Side-chain changes in a nanobody against 8-oxo-dGTP diphosphatase

The target is an 8-oxo-dGTP diphosphatase from Gammaproteobacteria. Its site centres on a helix bearing acidic, basic and nonpolar side chains, flanked by loops and a strand.

Target sequence: MSAAITLQPFAPCVSFILLRDDCVLLEKRRDDKEIDPGLVMVPGGHMEEGEHQHDTLLRELDEELGIRPLNARYVCSLLHPTDELQLLHYYLITEWHGNIQAHEAEAVFWQPLSELGALDITPDHTAIAEALRLYGV

Starting nanobody: ELQLVESGGGLVQAGGSLTVSCAASGFLLSTGGSGWSRQAPGKERELVAAIISTGRTRYADTVKGRFTISRDNAKNTLYLQMNSLKPEDTAMYYCAKYVVENGSIKLYWGQGTQVTVSG

A model of the two together, with the target as the first chain:
Amino acid sequence: MSAAITLQPFAPCVSFILLRDDCVLLEKRRDDKEIDPGLVMVPGGHMEEGEHQHDTLLRELDEELGIRPLNARYVCSLLHPTDELQLLHYYLITEWHGNIQAHEAEAVFWQPLSELGALDITPDHTAIAEALRLYGV
Amino acid sequence: ELQLVESGGGLVQAGGSLTVSCAASGFLLSTGGSGWSRQAPGKERELVAAIISTGRTRYADTVKGRFTISRDNAKNTLYLQMNSLKPEDTAMYYCAKYVVENGSIKLYWGQGTQVTVSG
Repeated sequence: MSAAITLQPFAPCVSFILLRDDCVLLEKRRDDKEIDPGLVMVPGGHMEEGEHQHDTLLRELDEELGIRPLNARYVCSLLHPTDELQLLHYYLITEWHGNIQAHEAEAVFWQPLSELGALDITPDHTAIAEALRLYGV
Repeated sequence: ELQLVESGGGLVQAGGSLTVSCAASGFLLSTGGSGWSRQAPGKERELVAAIISTGRTRYADTVKGRFTISRDNAKNTLYLQMNSLKPEDTAMYYCAKYVVENGSIKLYWGQGTQVTVSG
């Protein structure tokens, strides 16, 4: 018997790991968000039609944090099974222009890398660890 | 090899119009995100307008309705049409392109073109 494998559609997203002074930038999502309401996560957002990952990265950094990266380094891509199946493309950012502001999230804050218990989703933990392994920050 | 050259800046009266352009060589502007940023004296560089490969555009709130970004793929040239100019628009205007290199995304910009709005 041959079973057909149906590929589950996924929502492609970009997540950005901002590192500074041994801290990572986290967001507290607003309680009225449709997906992952109120969770503490690495900031990010959905890819829109026609965007490459770098288009999404630039747009979301501006929309959510009000900043422009000077560079961004790919880390990994991980599935996040939530009310929709998300594919999170993680980028490491250590240099940017602008002052970080919480334009969409309830709050953004710098979390020490020694205290990542604040993170609510496993892909963020894995991605931060991978960024540290790959780039030695 | 990768080169972005801005031109078309100058002095213009408040309420006037000006078009700046950016000629690219060494890569195609159509293959991803490009845009315009500006830096006024004593201020940080800020995004003015951006355009992605499909032609979708974004604008800073301070320029919406007055500025139009466009791209001519045949000439590999990026444009910024600036209308209803205000003294606050006085700045060095930079063409910018994000380039993917070895799994990294790096921002490149040209040397800029000065726009000065008087009156």

All structures and binding outcomes here are computed, with nothing measured at the bench. Residues are numbered sequentially along each chain, not by an antibody scheme. Each candidate changes the current lead, initially the starting nanobody, and is compared with it.

Q: Is the candidate with G33→N and I105→V better, worse or tied?

A: Worse, by prediction. In CDR3, I105 rests against target H54 and Y91 and forms a backbone hydrogen bond with A72, while G33 in CDR1 grazes target H54 and D55. Valine may reach less far and asparagine may crowd the helix, but the candidate cannot be placed reliably, so its contacts are unknown.

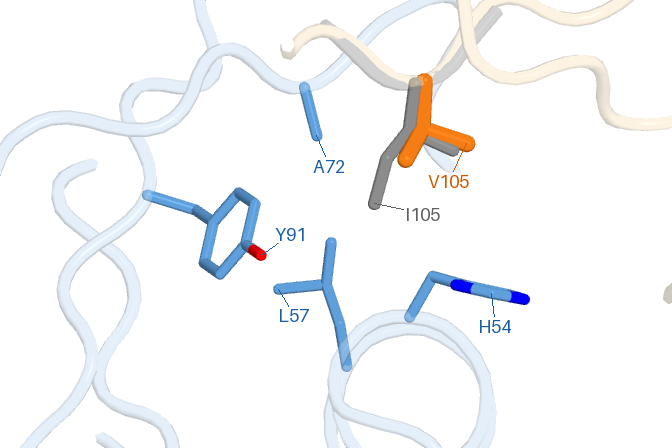
I105→V near target H54, A72 and Y91, with the old side chain gray, the new one orange and target residues blue. Each close-up shows one of several predicted models, with close polar atoms joined by dashes; some don't hold up in repeat predictions, and the text doesn't count them.

Q: If we make G33→A and Y98→V, do we lose predicted affinity?

A: Yes, predicted affinity falls. Y98 in CDR3 lies against target L58 and P69 and hydrogen-bonds to the P69 backbone. No dependable complex emerges. Valine lacks tyrosine's reach and hydroxyl, a plausible cost, though alanine may contribute.

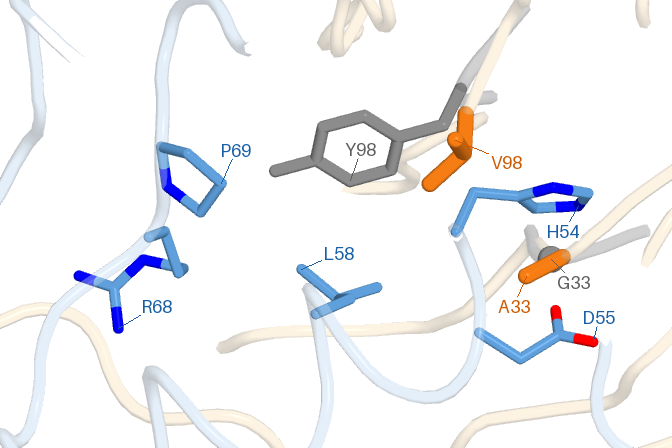
Y98→V and G33→A with target H54, D55, L58 and P69.

Q: Do G32→D and G33→F leave predicted binding better or worse?

A: Worse, as modelled. Both CDR1 glycines sit at the edge of target H54 and D55. The new arrangement is uncertain, but aspartate could repel D55, and phenylalanine may need more room than is available.

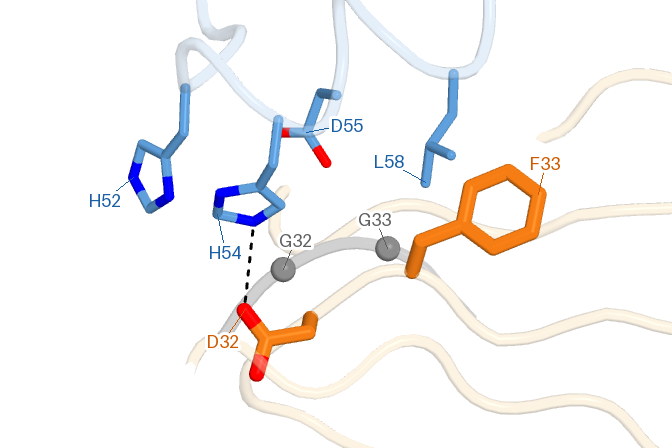
G32→D and G33→F beside target H52, H54, D55 and L58.

Q: What is the expected outcome of I52→D and I105→S?

A: Diminished binding is predicted, with no settled position on the target. I52 in CDR2 leans on target D55, so aspartate would bring like charges together. Serine would also give up much of the nonpolar surface that I105 offers target H54 and Y91.

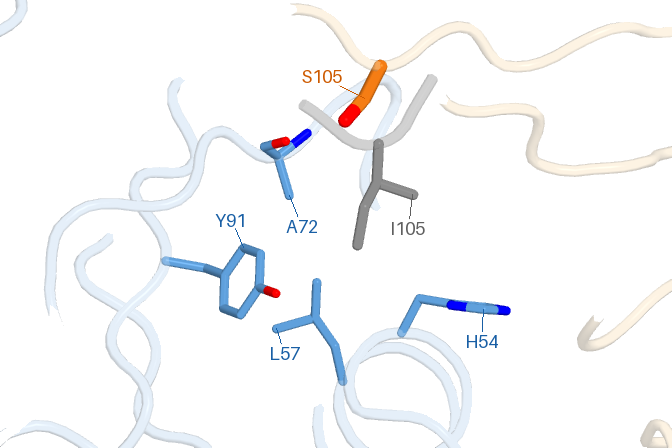
I105→S, overlaid on the earlier pose, near target H54, A72 and Y91.

Q: Is the candidate with S53→Y and R56→K expected to bind less well than the current lead?

A: Yes, weaker binding is predicted. In CDR2, S53 brushes target G50 and H52, and R56 forms a salt bridge with target E48. Lysine keeps the charge, so tyrosine's bulk is a suspect, but no trustworthy structure confirms this.

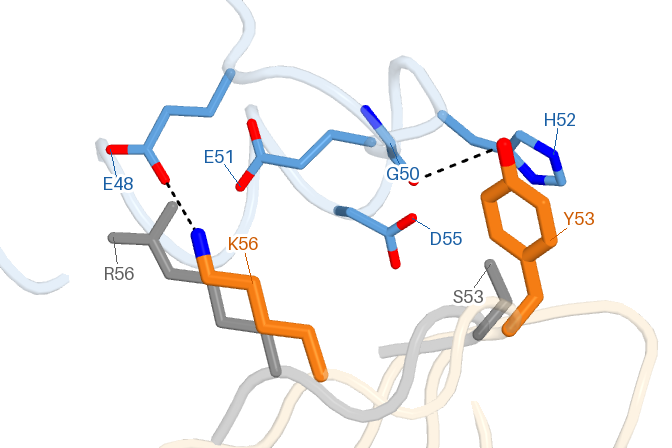
S53→Y and R56→K with target E48, G50, H52 and D55.

Q: Would T31→S with T54→H make a stronger or weaker candidate?

A: Weaker, the prediction suggests. T31 in CDR1 scarcely reaches target H54, whereas T54 in CDR2 sits against target G50. A histidine ring may fit poorly so near the backbone, although the new contacts are unresolved.

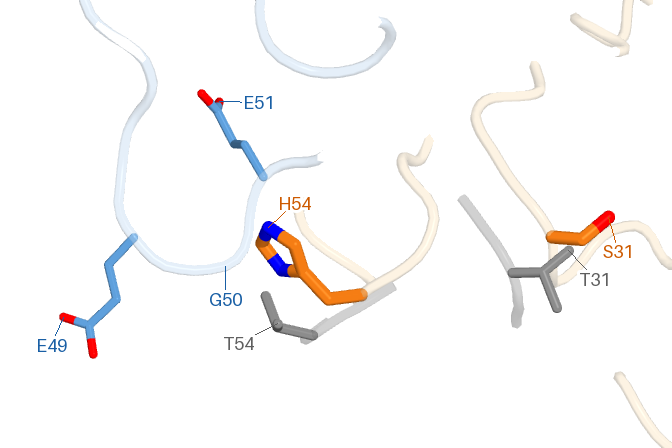
T54→H and T31→S with target E49, G50 and E51.

Q: Which tag suits G32→Y with S53→Q: better, worse or tie?

A: Worse, as computed. G32 lightly touches target H54 and D55, as S53 does G50 and H52. Both replacements add bulk, but these faint contacts do not explain the result, and the candidate has no reliable placement.

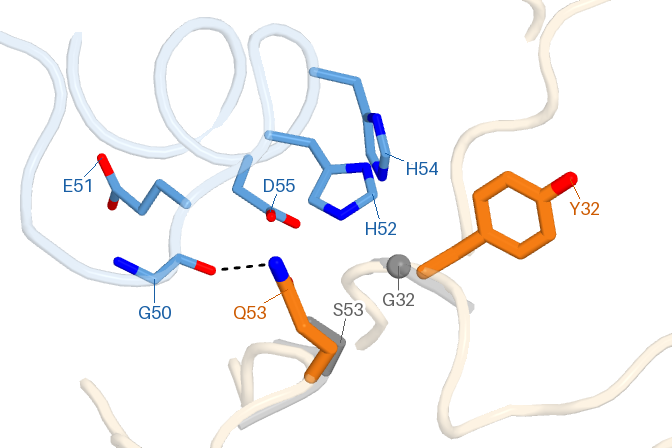
S53→Q and G32→Y near target G50, H52, H54 and D55.

Q: Are R56→G and L107→R expected to cost affinity?

A: Yes, modelled affinity drops, and the binding geometry becomes unclear. Glycine cannot keep the salt bridge to target E48. L107 in CDR3 shares a backbone hydrogen bond with target L70, and arginine there might be repelled by nearby target R68.

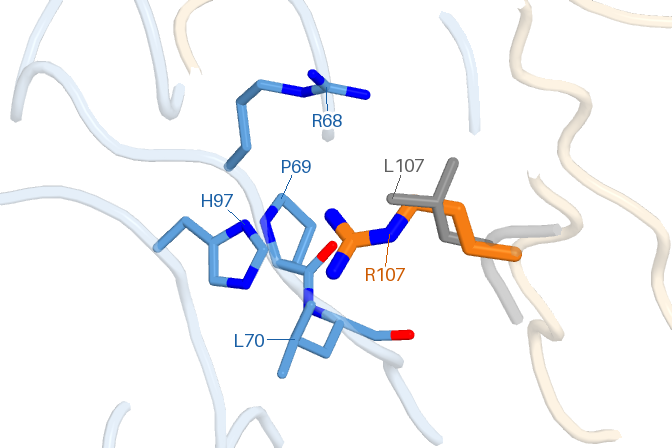
L107→R, overlaid on the earlier pose, beside target R68, L70 and H97.

Q: Is modelled binding better or worse with G32→Y and R58→A?

A: Neither; predicted binding is about equal, and the starting design remains the current lead. Y32 only grazes target H54 and D55, as glycine does. R58 in CDR2 contacts target R59 and forms salt bridges with D62 and E63, while alanine simply rests on D62.

Elsewhere, the framework backbone gains hydrogen bonds to target R68 and H97, while CDR3 loses those to L70 and Y74. The R58 salt bridges therefore look dispensable, though other shifts may compensate.

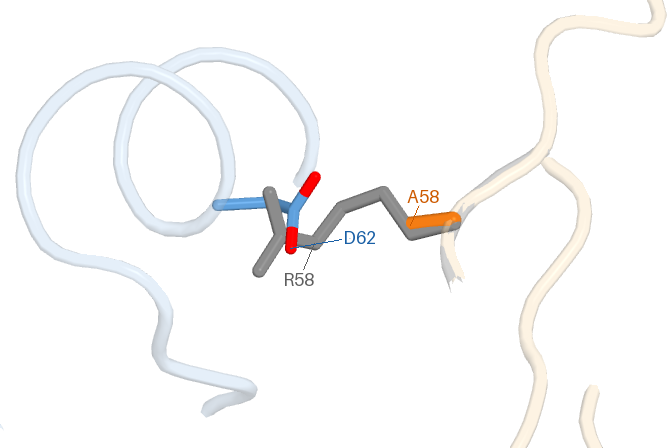
R58→A beside target D62, with the old binder overlaid on the new pose.

Q: What should we expect from S53→N and R58→N?

A: Greatly improved predicted binding, making this the current lead. Where serine hardly engages, N53 hydrogen-bonds to target H52, D55 and the G50 backbone, and its own backbone also bonds to D55. A short amide, able to donate and accept, seems well matched to this polar corner.

N58 gives up arginine's salt bridges but touches target D62. Binder R56 now reaches target R59 and pairs with E63, while L107 loses its backbone bond to target L70. The N53 network is the likeliest explanation, but neither change is tested alone.

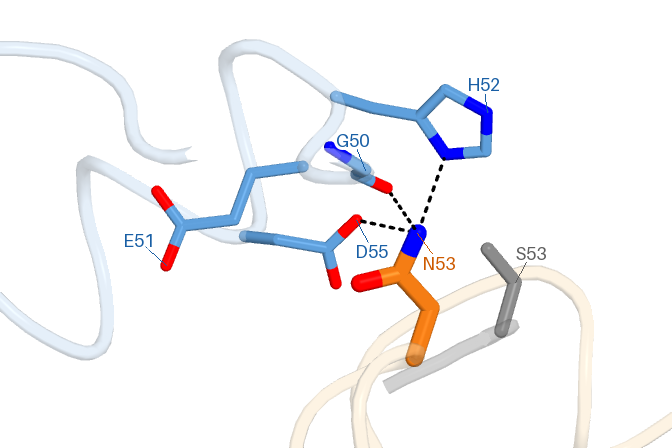
S53→N among target G50, E51, H52 and D55.

Q: Is the candidate with G32→Y and S104→W expected to bind less well than the current lead?

A: Yes, far weaker binding is predicted, with no credible docked arrangement. S104 in CDR3 lies against target R73, where tryptophan may be too large. G32 only skims the target helix, and G32→Y has appeared in a tie, so suspicion leans toward tryptophan.

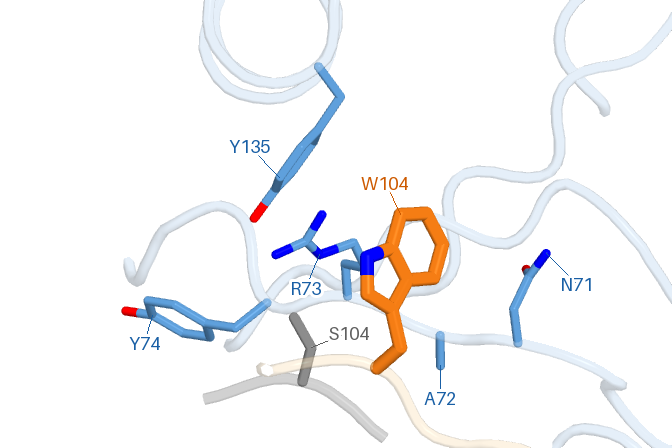
S104→W near target A72, R73, Y74 and Y135.

Q: Is the candidate with R56→Q and L107→F stronger or weaker?

A: Much weaker, by prediction. Glutamine cannot reproduce the salt bridges from R56 to target E48 and E63, and phenylalanine may fit against target L70 less well than leucine. With the new contacts undetermined, either could be responsible.

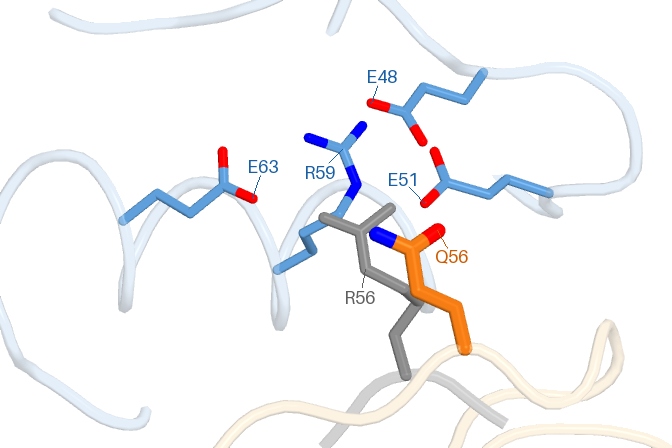
R56→Q with target E48, E51, R59 and E63.

Q: How would you tag I52→W with R56→Q: better, worse or tie?

A: Far worse, as modelled, and without a convincing placement. I52 nestles against target E51, D55 and L58, where tryptophan could push CDR2 off the helix. Position 56 also loses its charge, so the effects cannot be separated.

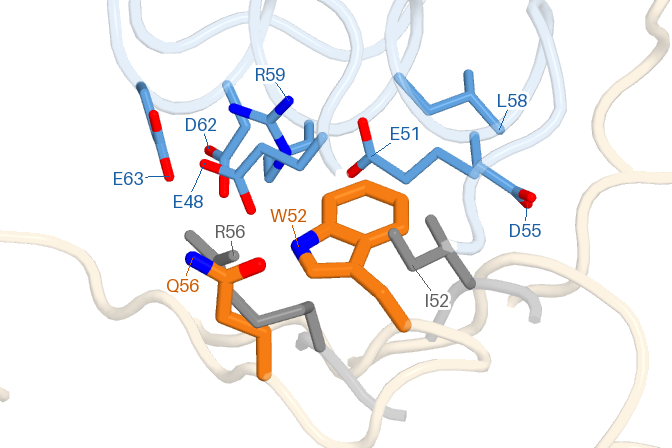
I52→W and R56→Q with target E48, D55, L58, R59 and E63.

Q: If we make R56→N and N58→M, do we lose predicted affinity?

A: No, predicted affinity rises, and this becomes the current lead. M58 keeps the contact with target D62 and adds target L58, a natural partner for a flexible nonpolar chain. N56 loses both salt bridges and only brushes target R59, while binder I52 and T54 lose contact with target E51 and G50, respectively.

Methionine's packing may outweigh these losses. A positive charge at 56 is apparently not essential, so its removal alone may not explain the R56→Q results.

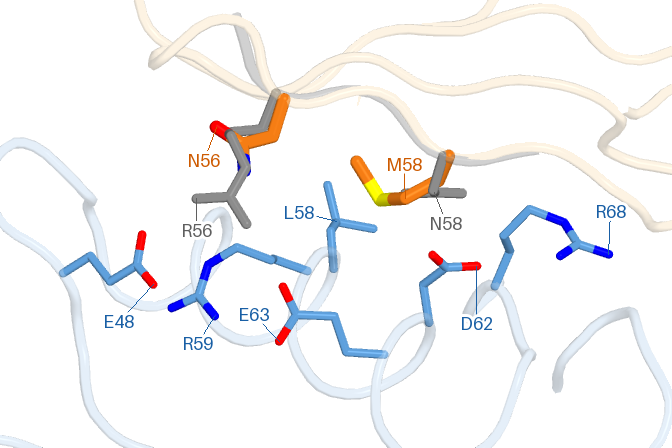
N58→M and R56→N with target E48, L58, R59, D62 and E63.

Q: Do N53→A and M58→Y leave the nanobody's modelled binding better or worse?

A: Far worse, by prediction. Alanine cannot make asparagine's side-chain hydrogen bonds to target G50 and D55, and a rigid tyrosine may not settle against target L58 and D62 as methionine does. The complex is too uncertain to tell which matters more.

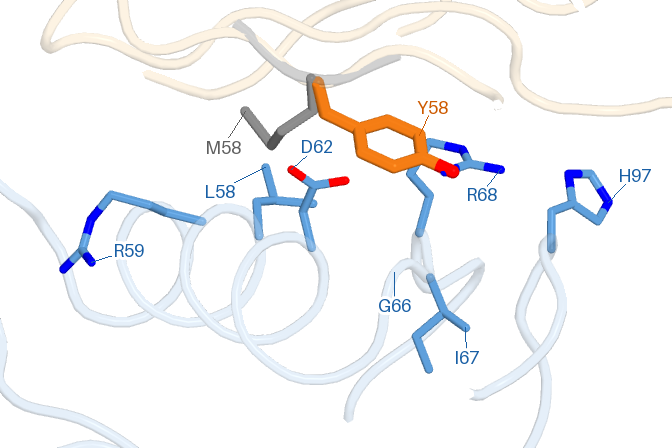
M58→Y, overlaid on the earlier pose, near target L58, D62 and R68.

Q: What is the expected outcome of T31→S and N56→Y?

A: Improved binding is predicted, and both changes are kept. Where asparagine just reaches target R59, Y56 lies across R59, D62 and E63 and hydrogen-bonds to D62. Binder T54 also regains target G50. The ring plausibly covers the carbon stems of these charged residues while its hydroxyl meets a carboxylate. S31, like threonine, only skims target H52 and H54, so the contacts point to tyrosine without isolating it.

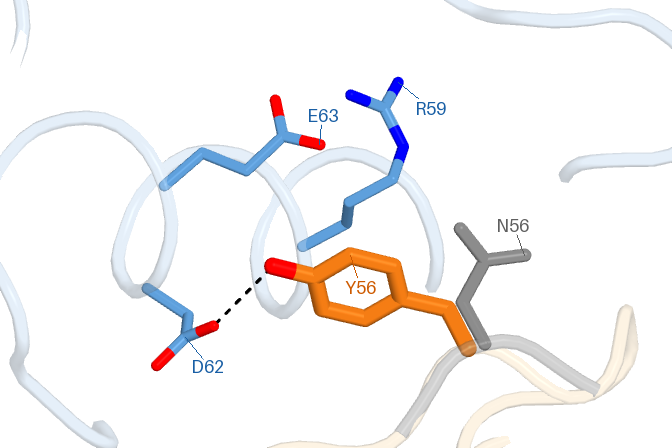
N56→Y against target R59, D62 and E63.

The best design overall carries T31→S, S53→N, R56→Y and R58→M, and is predicted to bind far better than the start.

Final sequence: ELQLVESGGGLVQAGGSLTVSCAASGFLLSSGGSGWSRQAPGKERELVAAIINTGYTMYADTVKGRFTISRDNAKNTLYLQMNSLKPEDTAMYYCAKYVVENGSIKLYWGQGTQVTVSG

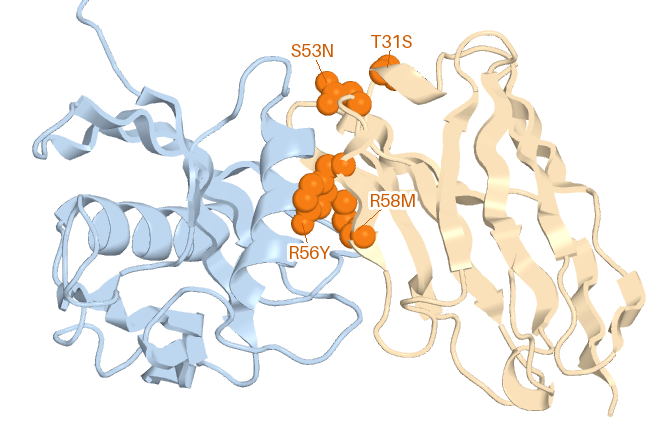
The final complex, with the target pale blue, the binder pale orange and side chains that differ from the start as orange spheres.

The predictions favor a CDR2 fitted closely to the target helix: isoleucine at 52 against D55, L58 and R59, a short amide at 53 bonding to G50 and D55, compact threonine at 54, tyrosine at 56 over R59, D62 and E63, and a flexible nonpolar chain at 58 reaching target L58. Packing and hydrogen bonds appear to serve here without the original salt bridges.

They also favor keeping CDR3's Y98 on target L58 and P69, V100 and I105 on H54, small S104 by R73, and L107 on L70, with framework R45 and L47 bonding through their backbones to target H97. Because all changes come in pairs, the cautions are tentative: avoid large rings at binder positions 52, 53, 54, 58 and 104, side chains at 33, acids facing target D55, and shorter residues at 98 and 105.